User: An arginine juts from a helix of toxin RelG, from Methylobacteriaceae, in an arginine-rich site bordered by a strand. How does this 83-residue minibinder sit against it?

Target: MGKDLVFTRAAARTLSRMPRDTEDLIRRKLRQYASDPASLANNVKALKGEGERCRLRIGDWRAVFTIEADRIIVHAVGPRGSIYG

Starting binder: SSPGVFSDQALDVFREAREARRAGLSLRAVVERVARDDSATRQLHRAVFGTYTPVSDRRERVRIILRALRNFDAVARAEDEDQ

Predicted starting complex, target first:
């Protein structure tokens, strides 16, 4: 596992409301990005006007995160259209 | 600091707590299983409270974590029932 993966309270609460298989998919993709960012580079965009925040595309879902030296912080998760800046 | 961030492992505990509620199982039994591992307990404590505070007493670790999970689980349970 590359960088540690952590979630804000808001992101954790959103994930807790999802069906198990949807939560599993989203967390698997986030772990994949944390350990091998190049494998998902085409699914990541920087969010303009939001500092160092990035967005990962996971099917119809989006995860907004920031990258620190030793960890990735997931700030929000939501369906397409609800996460755009 | 970054209070309120949860590790990936903490999310596993939250999911187990949610599923235990649905199955009628005790949240205390779930936490006691997790609290047997000092490393996981320290990580969860830091994630919940935003700072690391050494808690050497295992029973106190369980009590603190139960309080946090009960608050989080109550919110998640209410939202599940509304869906």
């Amino acid at each position: 596992m590359g960088k540690d993966l952590v979630f804000t309270r808001a992101a954790a609460r959103t994930l807790s409301r999802m069906p198990r298989d949807t939560e599993d998919l989203i967390r698997r993709k986030l772990r994949q990005y944390a350990s091998d960012p190049a494998s998902l580079a085409n699914n990541v965009k920087a969010l303009k006007g939001e500092g160092e925040r990035c967005r990962l595309r996971i099917g119809d879902w989006r995860a907004v995160f920031t990258i620190e030296a030793d960890r990735i912080i997931v700030h929000a998760v939501g369906p397409r259209g609800s996460i755009y800046g | 600091s970054s209070p309120g961030v949860f590790s990936d492992q903490a999310l596993d505990v939250f999911r187990e707590a949610r599923e235990a509620r649905r199955a009628g199982l005790s949240l205390r039994a779930v936490v006691e299983r997790v609290a047997r591992d000092d490393s996981a307990t320290r990580q969860l404590h830091r994630a919940v409270f935003g700072t690391y505070t050494p808690v050497s007493d295992r029973r106190e670790r369980v009590r603190i974590i139960l309080r946090a999970l009960r608050n989080f689980d109550a919110v998640a349970r209410a939202e599940d029932e509304d869906q």

Expert: The structures and binding effects here are computed predictions, presumably reasonable guesses but not measurements. The binder's Val5 and Phe6 lie along the target's strand, with Phe6 pairing backbones with target Phe7. From the binder's first helix, Asp8, Leu11 and Asp12 gather around that arginine, target Arg27. Binder Phe72, in the fourth helix, rests on target Ala12, Arg13 and Ser16. Each variant is made from the running best and compared with it.

User: Does Asp12His strengthen binding to the target?

Expert: No, predicted binding gets weaker. Binder Asp12 forms a salt bridge with target Arg27, which histidine only grazes. A mostly neutral ring probably cannot replace that charge pairing, so Asp12 stays.

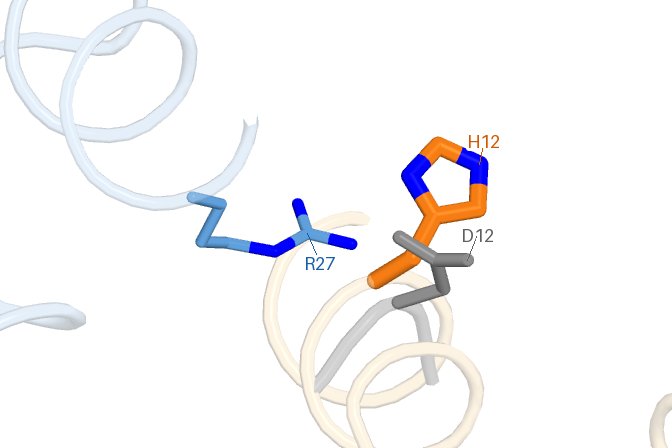
Asp12His beside target Arg27, with the old side chain gray, the new one orange and target residues blue. Dashes in these pictures mark polar contacts in a single prediction; some don't hold up in repeat predictions, and the text doesn't count them.

User: Does Glu79Tyr hurt binding?

Expert: No, predicted binding is essentially unchanged. Glu79, in a binder loop, has no lasting contact with the target. Tyrosine lies against target Arg13 and Arg17, but brings no evident benefit and is not kept.

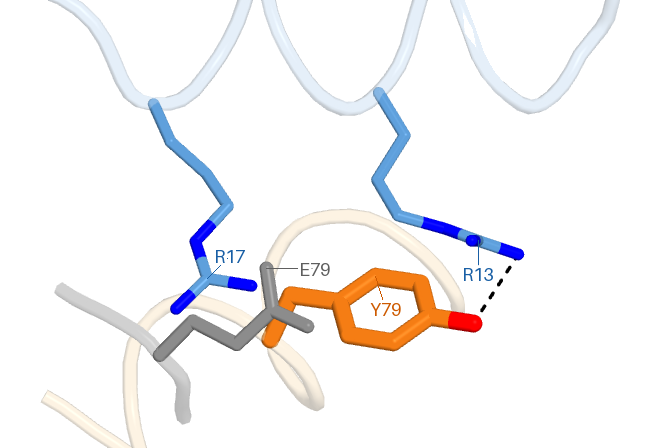
Glu79Tyr with target Arg13 and Arg17.

User: Is complex formation favoured or disfavoured by Asp8Tyr?

Expert: Disfavoured, in the prediction. Tyrosine keeps the backbone hydrogen bonds to target Leu5 and Arg27, but merely leans on target Arg27 and Arg31 where aspartate forms salt bridges. A bulky neutral ring seems a poor exchange in this positive patch, and Asp8 remains.

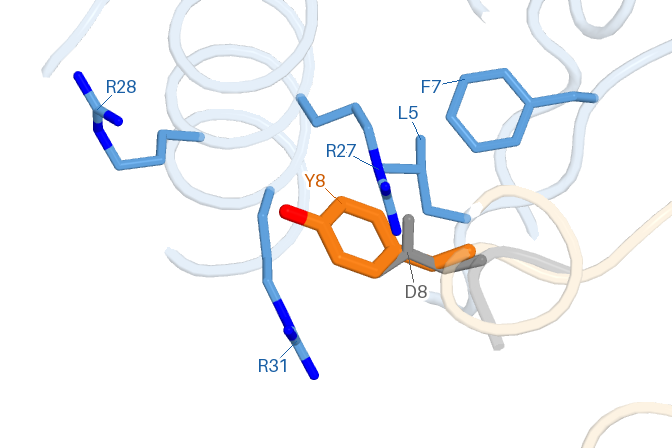
Asp8Tyr among target Leu5, Phe7, Arg27, Arg28 and Arg31.

User: Does Glu79Gln strengthen binding?

Expert: No, modelled binding stays about the same. Unlike glutamate, glutamine touches target Arg13 and hydrogen bonds with it. Added contacts from this loop position again make little difference, so the start remains the running best.

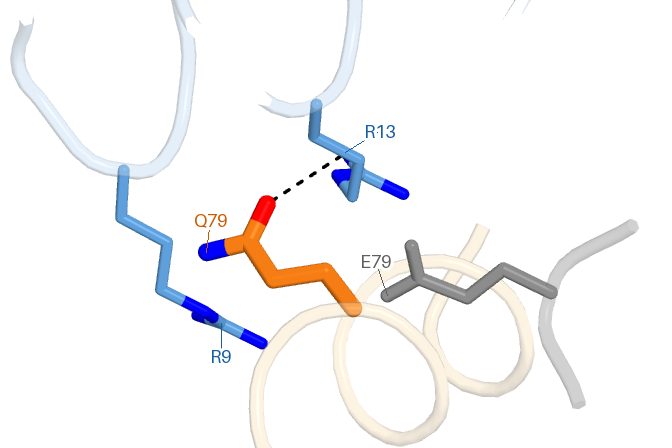
Glu79Gln near target Arg9 and Arg13, with the old binder laid onto the new pose.

User: Does Phe6Lys + Arg18Pro + Phe72His hurt binding?

Expert: Yes, it is predicted to hurt badly, and the binder cannot be placed reliably. The mutations replace both phenylalanines that meet target Ala12, along with binder Arg18, which pairs with target Glu23. Proline may also distort the first helix, but the blame cannot be divided. None is kept.

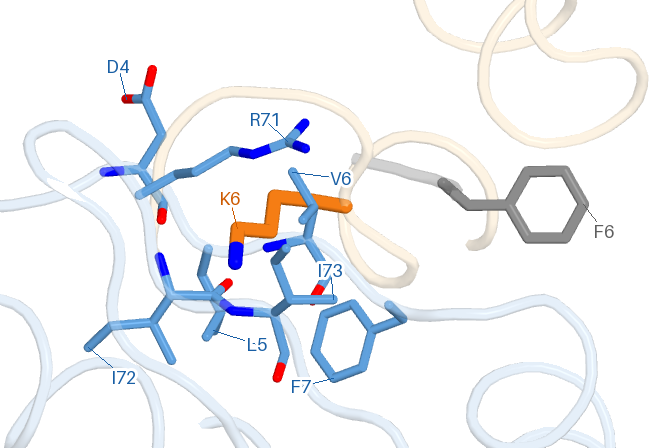
Phe6Lys, laid onto the earlier pose, near target Leu5, Val6, Phe7 and Arg71.

User: Is complex formation favoured or disfavoured by Leu11Gly?

Expert: Strongly disfavoured, by the prediction, with no dependable bound arrangement. Binder Leu11 nestles among target Phe7, Ala12 and Arg27. Glycine probably leaves a hydrophobic gap and may loosen the helix, so leucine stays.

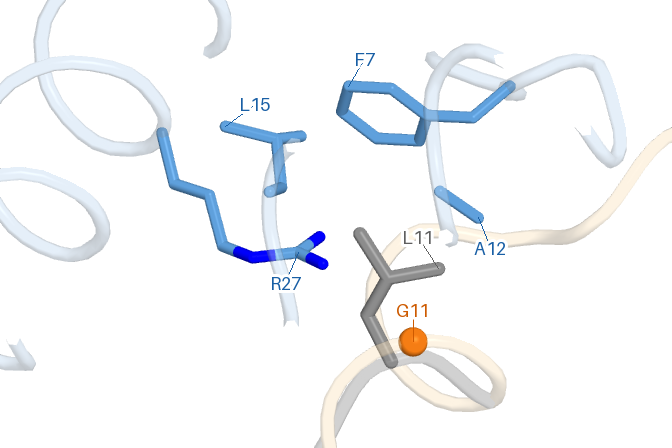
Leu11Gly with target Phe7, Ala12, Leu15 and Arg27.

User: Does Asp8Glu strengthen binding?

Expert: No, computed binding stays about the same. The longer acid retains the salt bridges to target Arg27 and Arg31, which may be why it is tolerated. The backbone bond to target Leu5 goes, while binder Asn71 gains a hydrogen bond to target Arg9. The running best keeps aspartate.

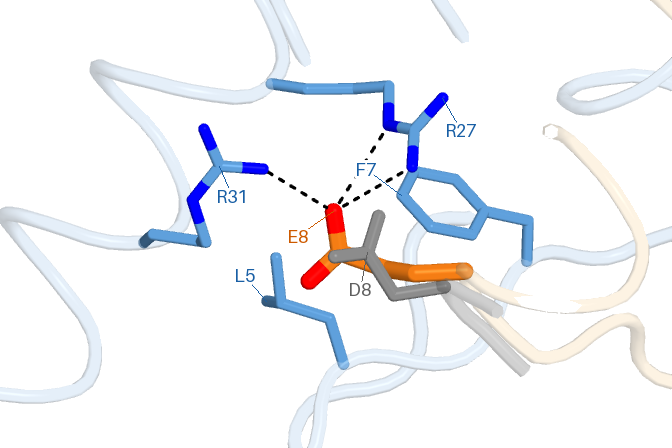
Asp8Glu with target Leu5, Phe7, Arg27 and Arg31.

User: Does Phe6Met + Asp8Leu + Ala76Leu hurt binding?

Expert: No, binding is expected to be essentially unchanged. Methionine keeps the strand pairing but loses the ring's contact with target Arg9 and Ala12. Binder Leu8 offers packing in place of salt bridges and backbone bonds. Meanwhile, binder Leu76 reaches target Ala12 and Arg13, and binder Asp80 pairs with target Arg17. Gains may offset losses, and the set is not carried forward.

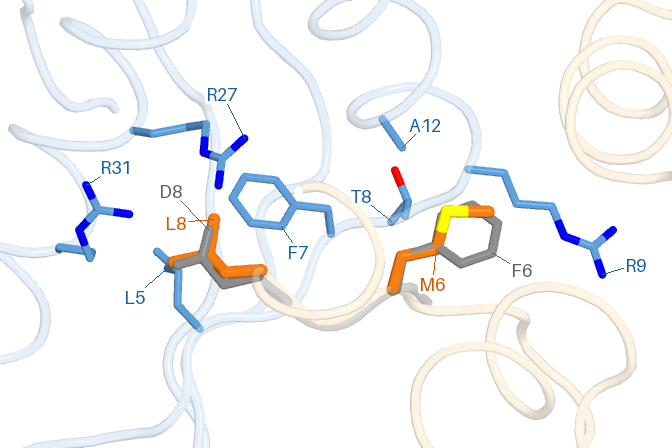
Asp8Leu and Phe6Met with target Leu5, Phe7, Arg9, Ala12, Arg27 and Arg31.

User: Is complex formation favoured or disfavoured by Ser2Asp + Leu11Glu + Glu19Gln?

Expert: Heavily disfavoured in the prediction, which finds no trustworthy placement. In the running best, Ser2 only brushes target Arg71, and Glu19 forms a salt bridge with target Arg20. Putting charge in Leu11's largely hydrophobic niche is a plausible cause, given the glycine result, but it is not isolated here. All are dropped.

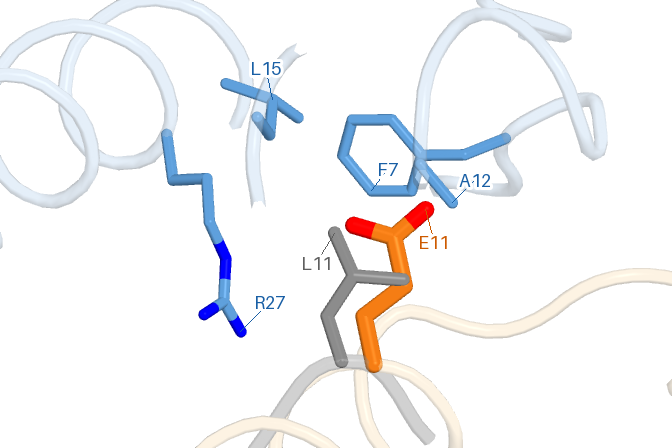
Leu11Glu, laid onto the earlier pose, with target Phe7, Ala12, Leu15 and Arg27.

User: Does Phe6Tyr strengthen binding?

Expert: Yes, it strengthens predicted binding. Tyrosine preserves the backbone pairing with target Phe7 and the packing against target Arg9 and Ala12. It also touches target Thr8 and hydrogen bonds to Arg9, suggesting that a ring with a polar tip suits this spot. This variant becomes the running best.

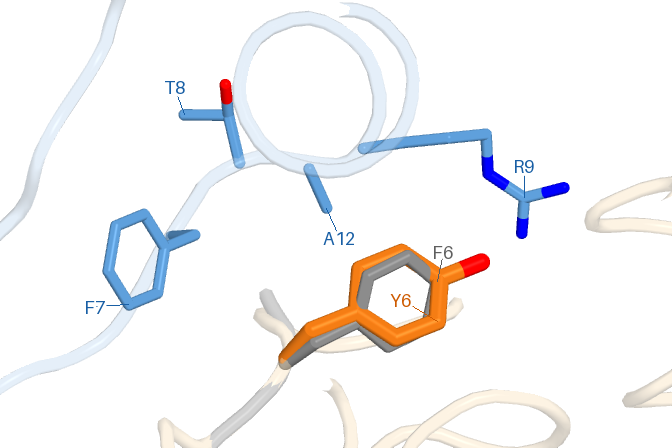
Phe6Tyr with target Phe7, Thr8, Arg9 and Ala12.

User: Does Asp8Phe + Asp73Val + Arg77Thr hurt binding?

Expert: Yes, it hurts modelled binding. Binder position 8 loses its backbone bonds and its salt bridges to target Arg27 and Arg31, and position 73 loses its salt bridge to target Arg13. Replacing binder Arg77 removes a positive charge near target Arg13 and Arg17, but any relief appears insufficient. The set is discarded.

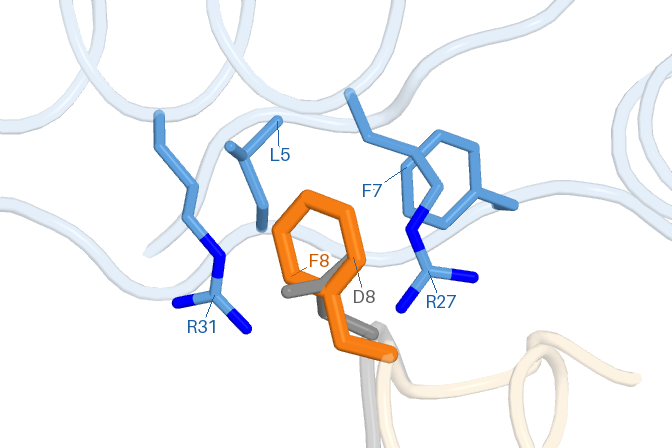
Asp8Phe with target Leu5, Phe7, Arg27 and Arg31.

User: Is complex formation favoured or disfavoured by Tyr6Gly?

Expert: Sharply disfavoured, as computed, and the binder's position becomes uncertain. Glycine could in principle still pair backbones with target Phe7, but it has nothing to lay against target Thr8, Arg9 and Ala12, and its flexibility probably unsettles the strand. Tyr6 stays.

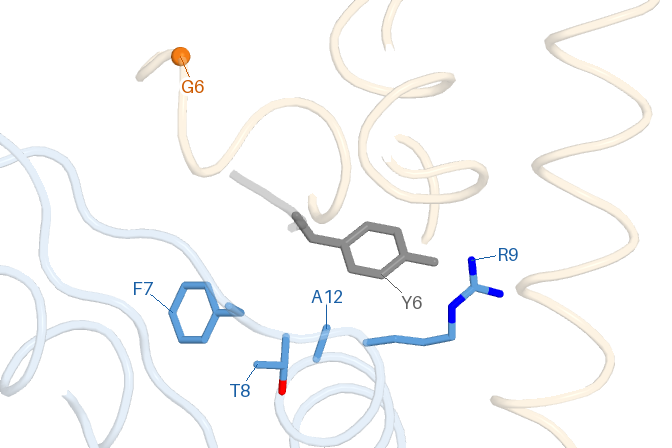
Tyr6Gly, laid onto the earlier pose, with target Phe7, Thr8, Arg9 and Ala12.

User: Does Glu81Pro strengthen binding?

Expert: Yes, binding is predicted to strengthen. Neither residue holds a steady contact from this binder loop, and binder Tyr6 loses its touch on target Thr8, so the contacts do not explain the gain. Proline might stiffen the tail. It joins Tyr6 in the running best.

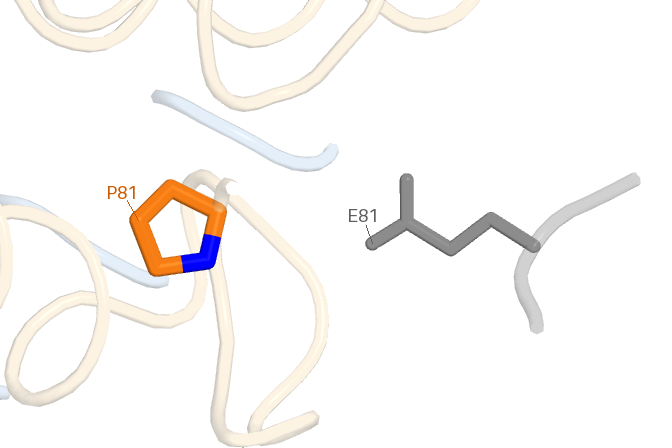
Glu81Pro, with the old binder laid onto the new pose and no target residue close enough to draw.

User: Does Gly4Tyr + Phe72His + Ala78Gly hurt binding?

Expert: Yes, it is expected to hurt. Binder Gly4 shares a backbone hydrogen bond with target Arg9, which tyrosine loses. Binder His72 still meets target Ala12 but gives up Arg13 and Ser16, while position 78 stays unengaged. Either loss could matter, and nothing is kept.

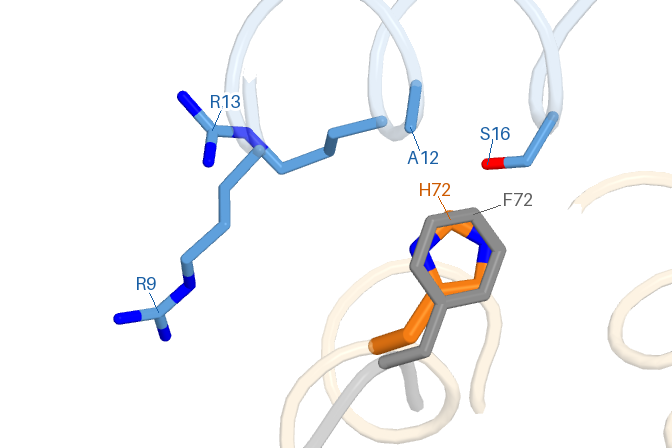
Phe72His with target Arg9, Ala12, Arg13 and Ser16.

User: Is complex formation favoured or disfavoured by Ser2Asp + Gly4Arg + Phe72Tyr?

Expert: Disfavoured, according to the prediction. Binder Asp2 finds no stable partner, Arg4 loses the backbone bond to target Arg9, and binder Tyr72 only skims target Ser16. New contacts from binder Val75 and Ala76 apparently do not compensate. Positions 4 and 72 again change together, so their effects cannot be separated. The running best stands.

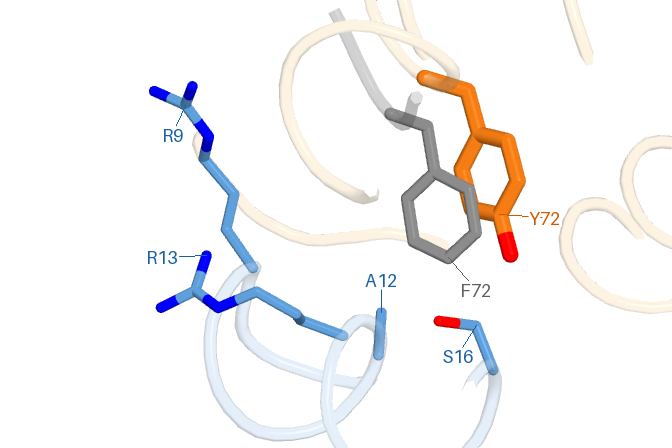
Phe72Tyr with target Arg9, Ala12, Arg13 and Ser16.

User: Does Gln43His + Ile65Val + Ala78Gly strengthen binding?

Expert: Yes, it strengthens computed binding. Binder positions 43 and 65, in the third and fourth helices, have no settled target contact before or after, and Gly78 only brushes target Arg13 and Arg17. Elsewhere, binder Val75 and Pro81 settle against target Arg9, and binder Ala76 gains a backbone hydrogen bond to target Arg17. Binder Leu11 and Phe72 leave target Ala12, and binder Asn71 loses a bond to target Arg9. The binder's far end may seat differently, though no single mutation can be credited. All three are carried forward.

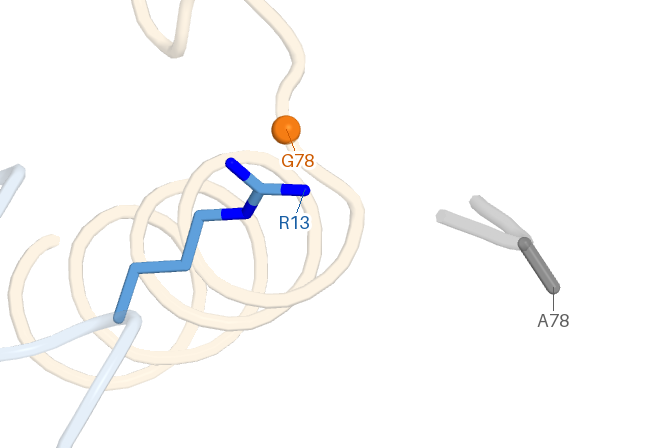
Ala78Gly near target Arg13, with the old binder laid onto the new pose.

User: Does Pro3Glu + Arg15Glu + Val75Glu hurt binding?

Expert: Yes, predicted binding suffers. Binder Arg15 forms salt bridges with target Glu23 and Asp24, whereas glutamate sets a like charge beside Glu23. Binder Glu75 gains salt bridges to target Arg9 and Arg13, but binder positions 3 and 81 lose touch with Arg9. The charge reversal may outweigh the new pairs, and the set is dropped.

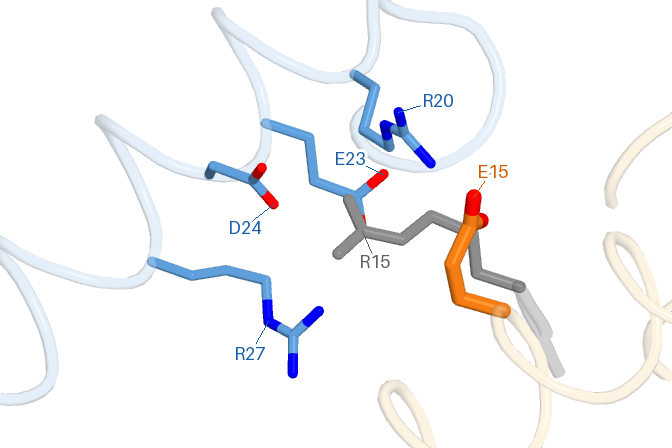
Arg15Glu with target Arg20, Glu23, Asp24 and Arg27.

User: Which design ranks best overall?

Expert: The one carrying Phe6Tyr + Gln43His + Ile65Val + Ala78Gly + Glu81Pro. Its predicted binding is far better than the start's, and its interface is modelled with confidence.

Its sequence: SSPGVYSDQALDVFREAREARRAGLSLRAVVERVARDDSATRHLHRAVFGTYTPVSDRRERVRIVLRALRNFDAVARGEDPDQ

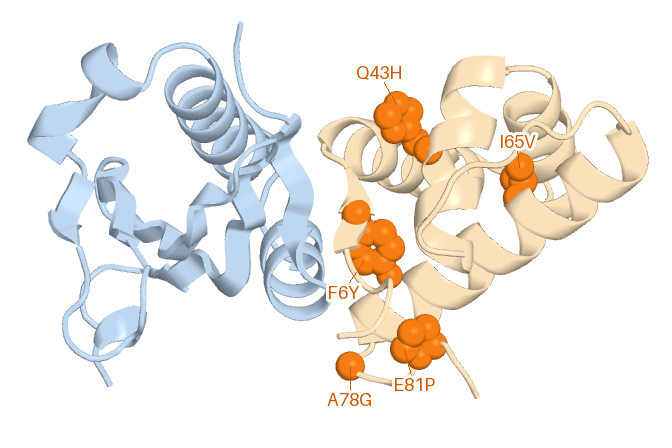
The whole final complex, with the target pale blue, the binder pale orange and side chains that differ from the start as orange spheres.

User: What does this target want from a binder?

Expert: The predictions favour a short strand paired with target Phe7, with tyrosine as the best side chain tried at binder position 6, although its hydrogen bond to target Arg9 is absent from the final model. They also favour a hydrophobic leucine at binder position 11, and acids at 8 and 12 facing the patch formed by target Arg27 and Arg31.

Evidence from combined mutations, which is less certain, supports keeping binder Gly4, Phe72 and Arg15, the last opposite target Glu23 and Asp24. Binder Pro81 and the set of His43, Val65 and Gly78 improve predicted binding for less obvious reasons, while extra contacts from position 79 add nothing evident.

The predictions argue against glycine at binder positions 6 and 11, aromatic rings at 8, histidine at 12 and probably charge at 11. Even on this arginine-rich surface, an added acid is best kept away from the target's own acidic patch.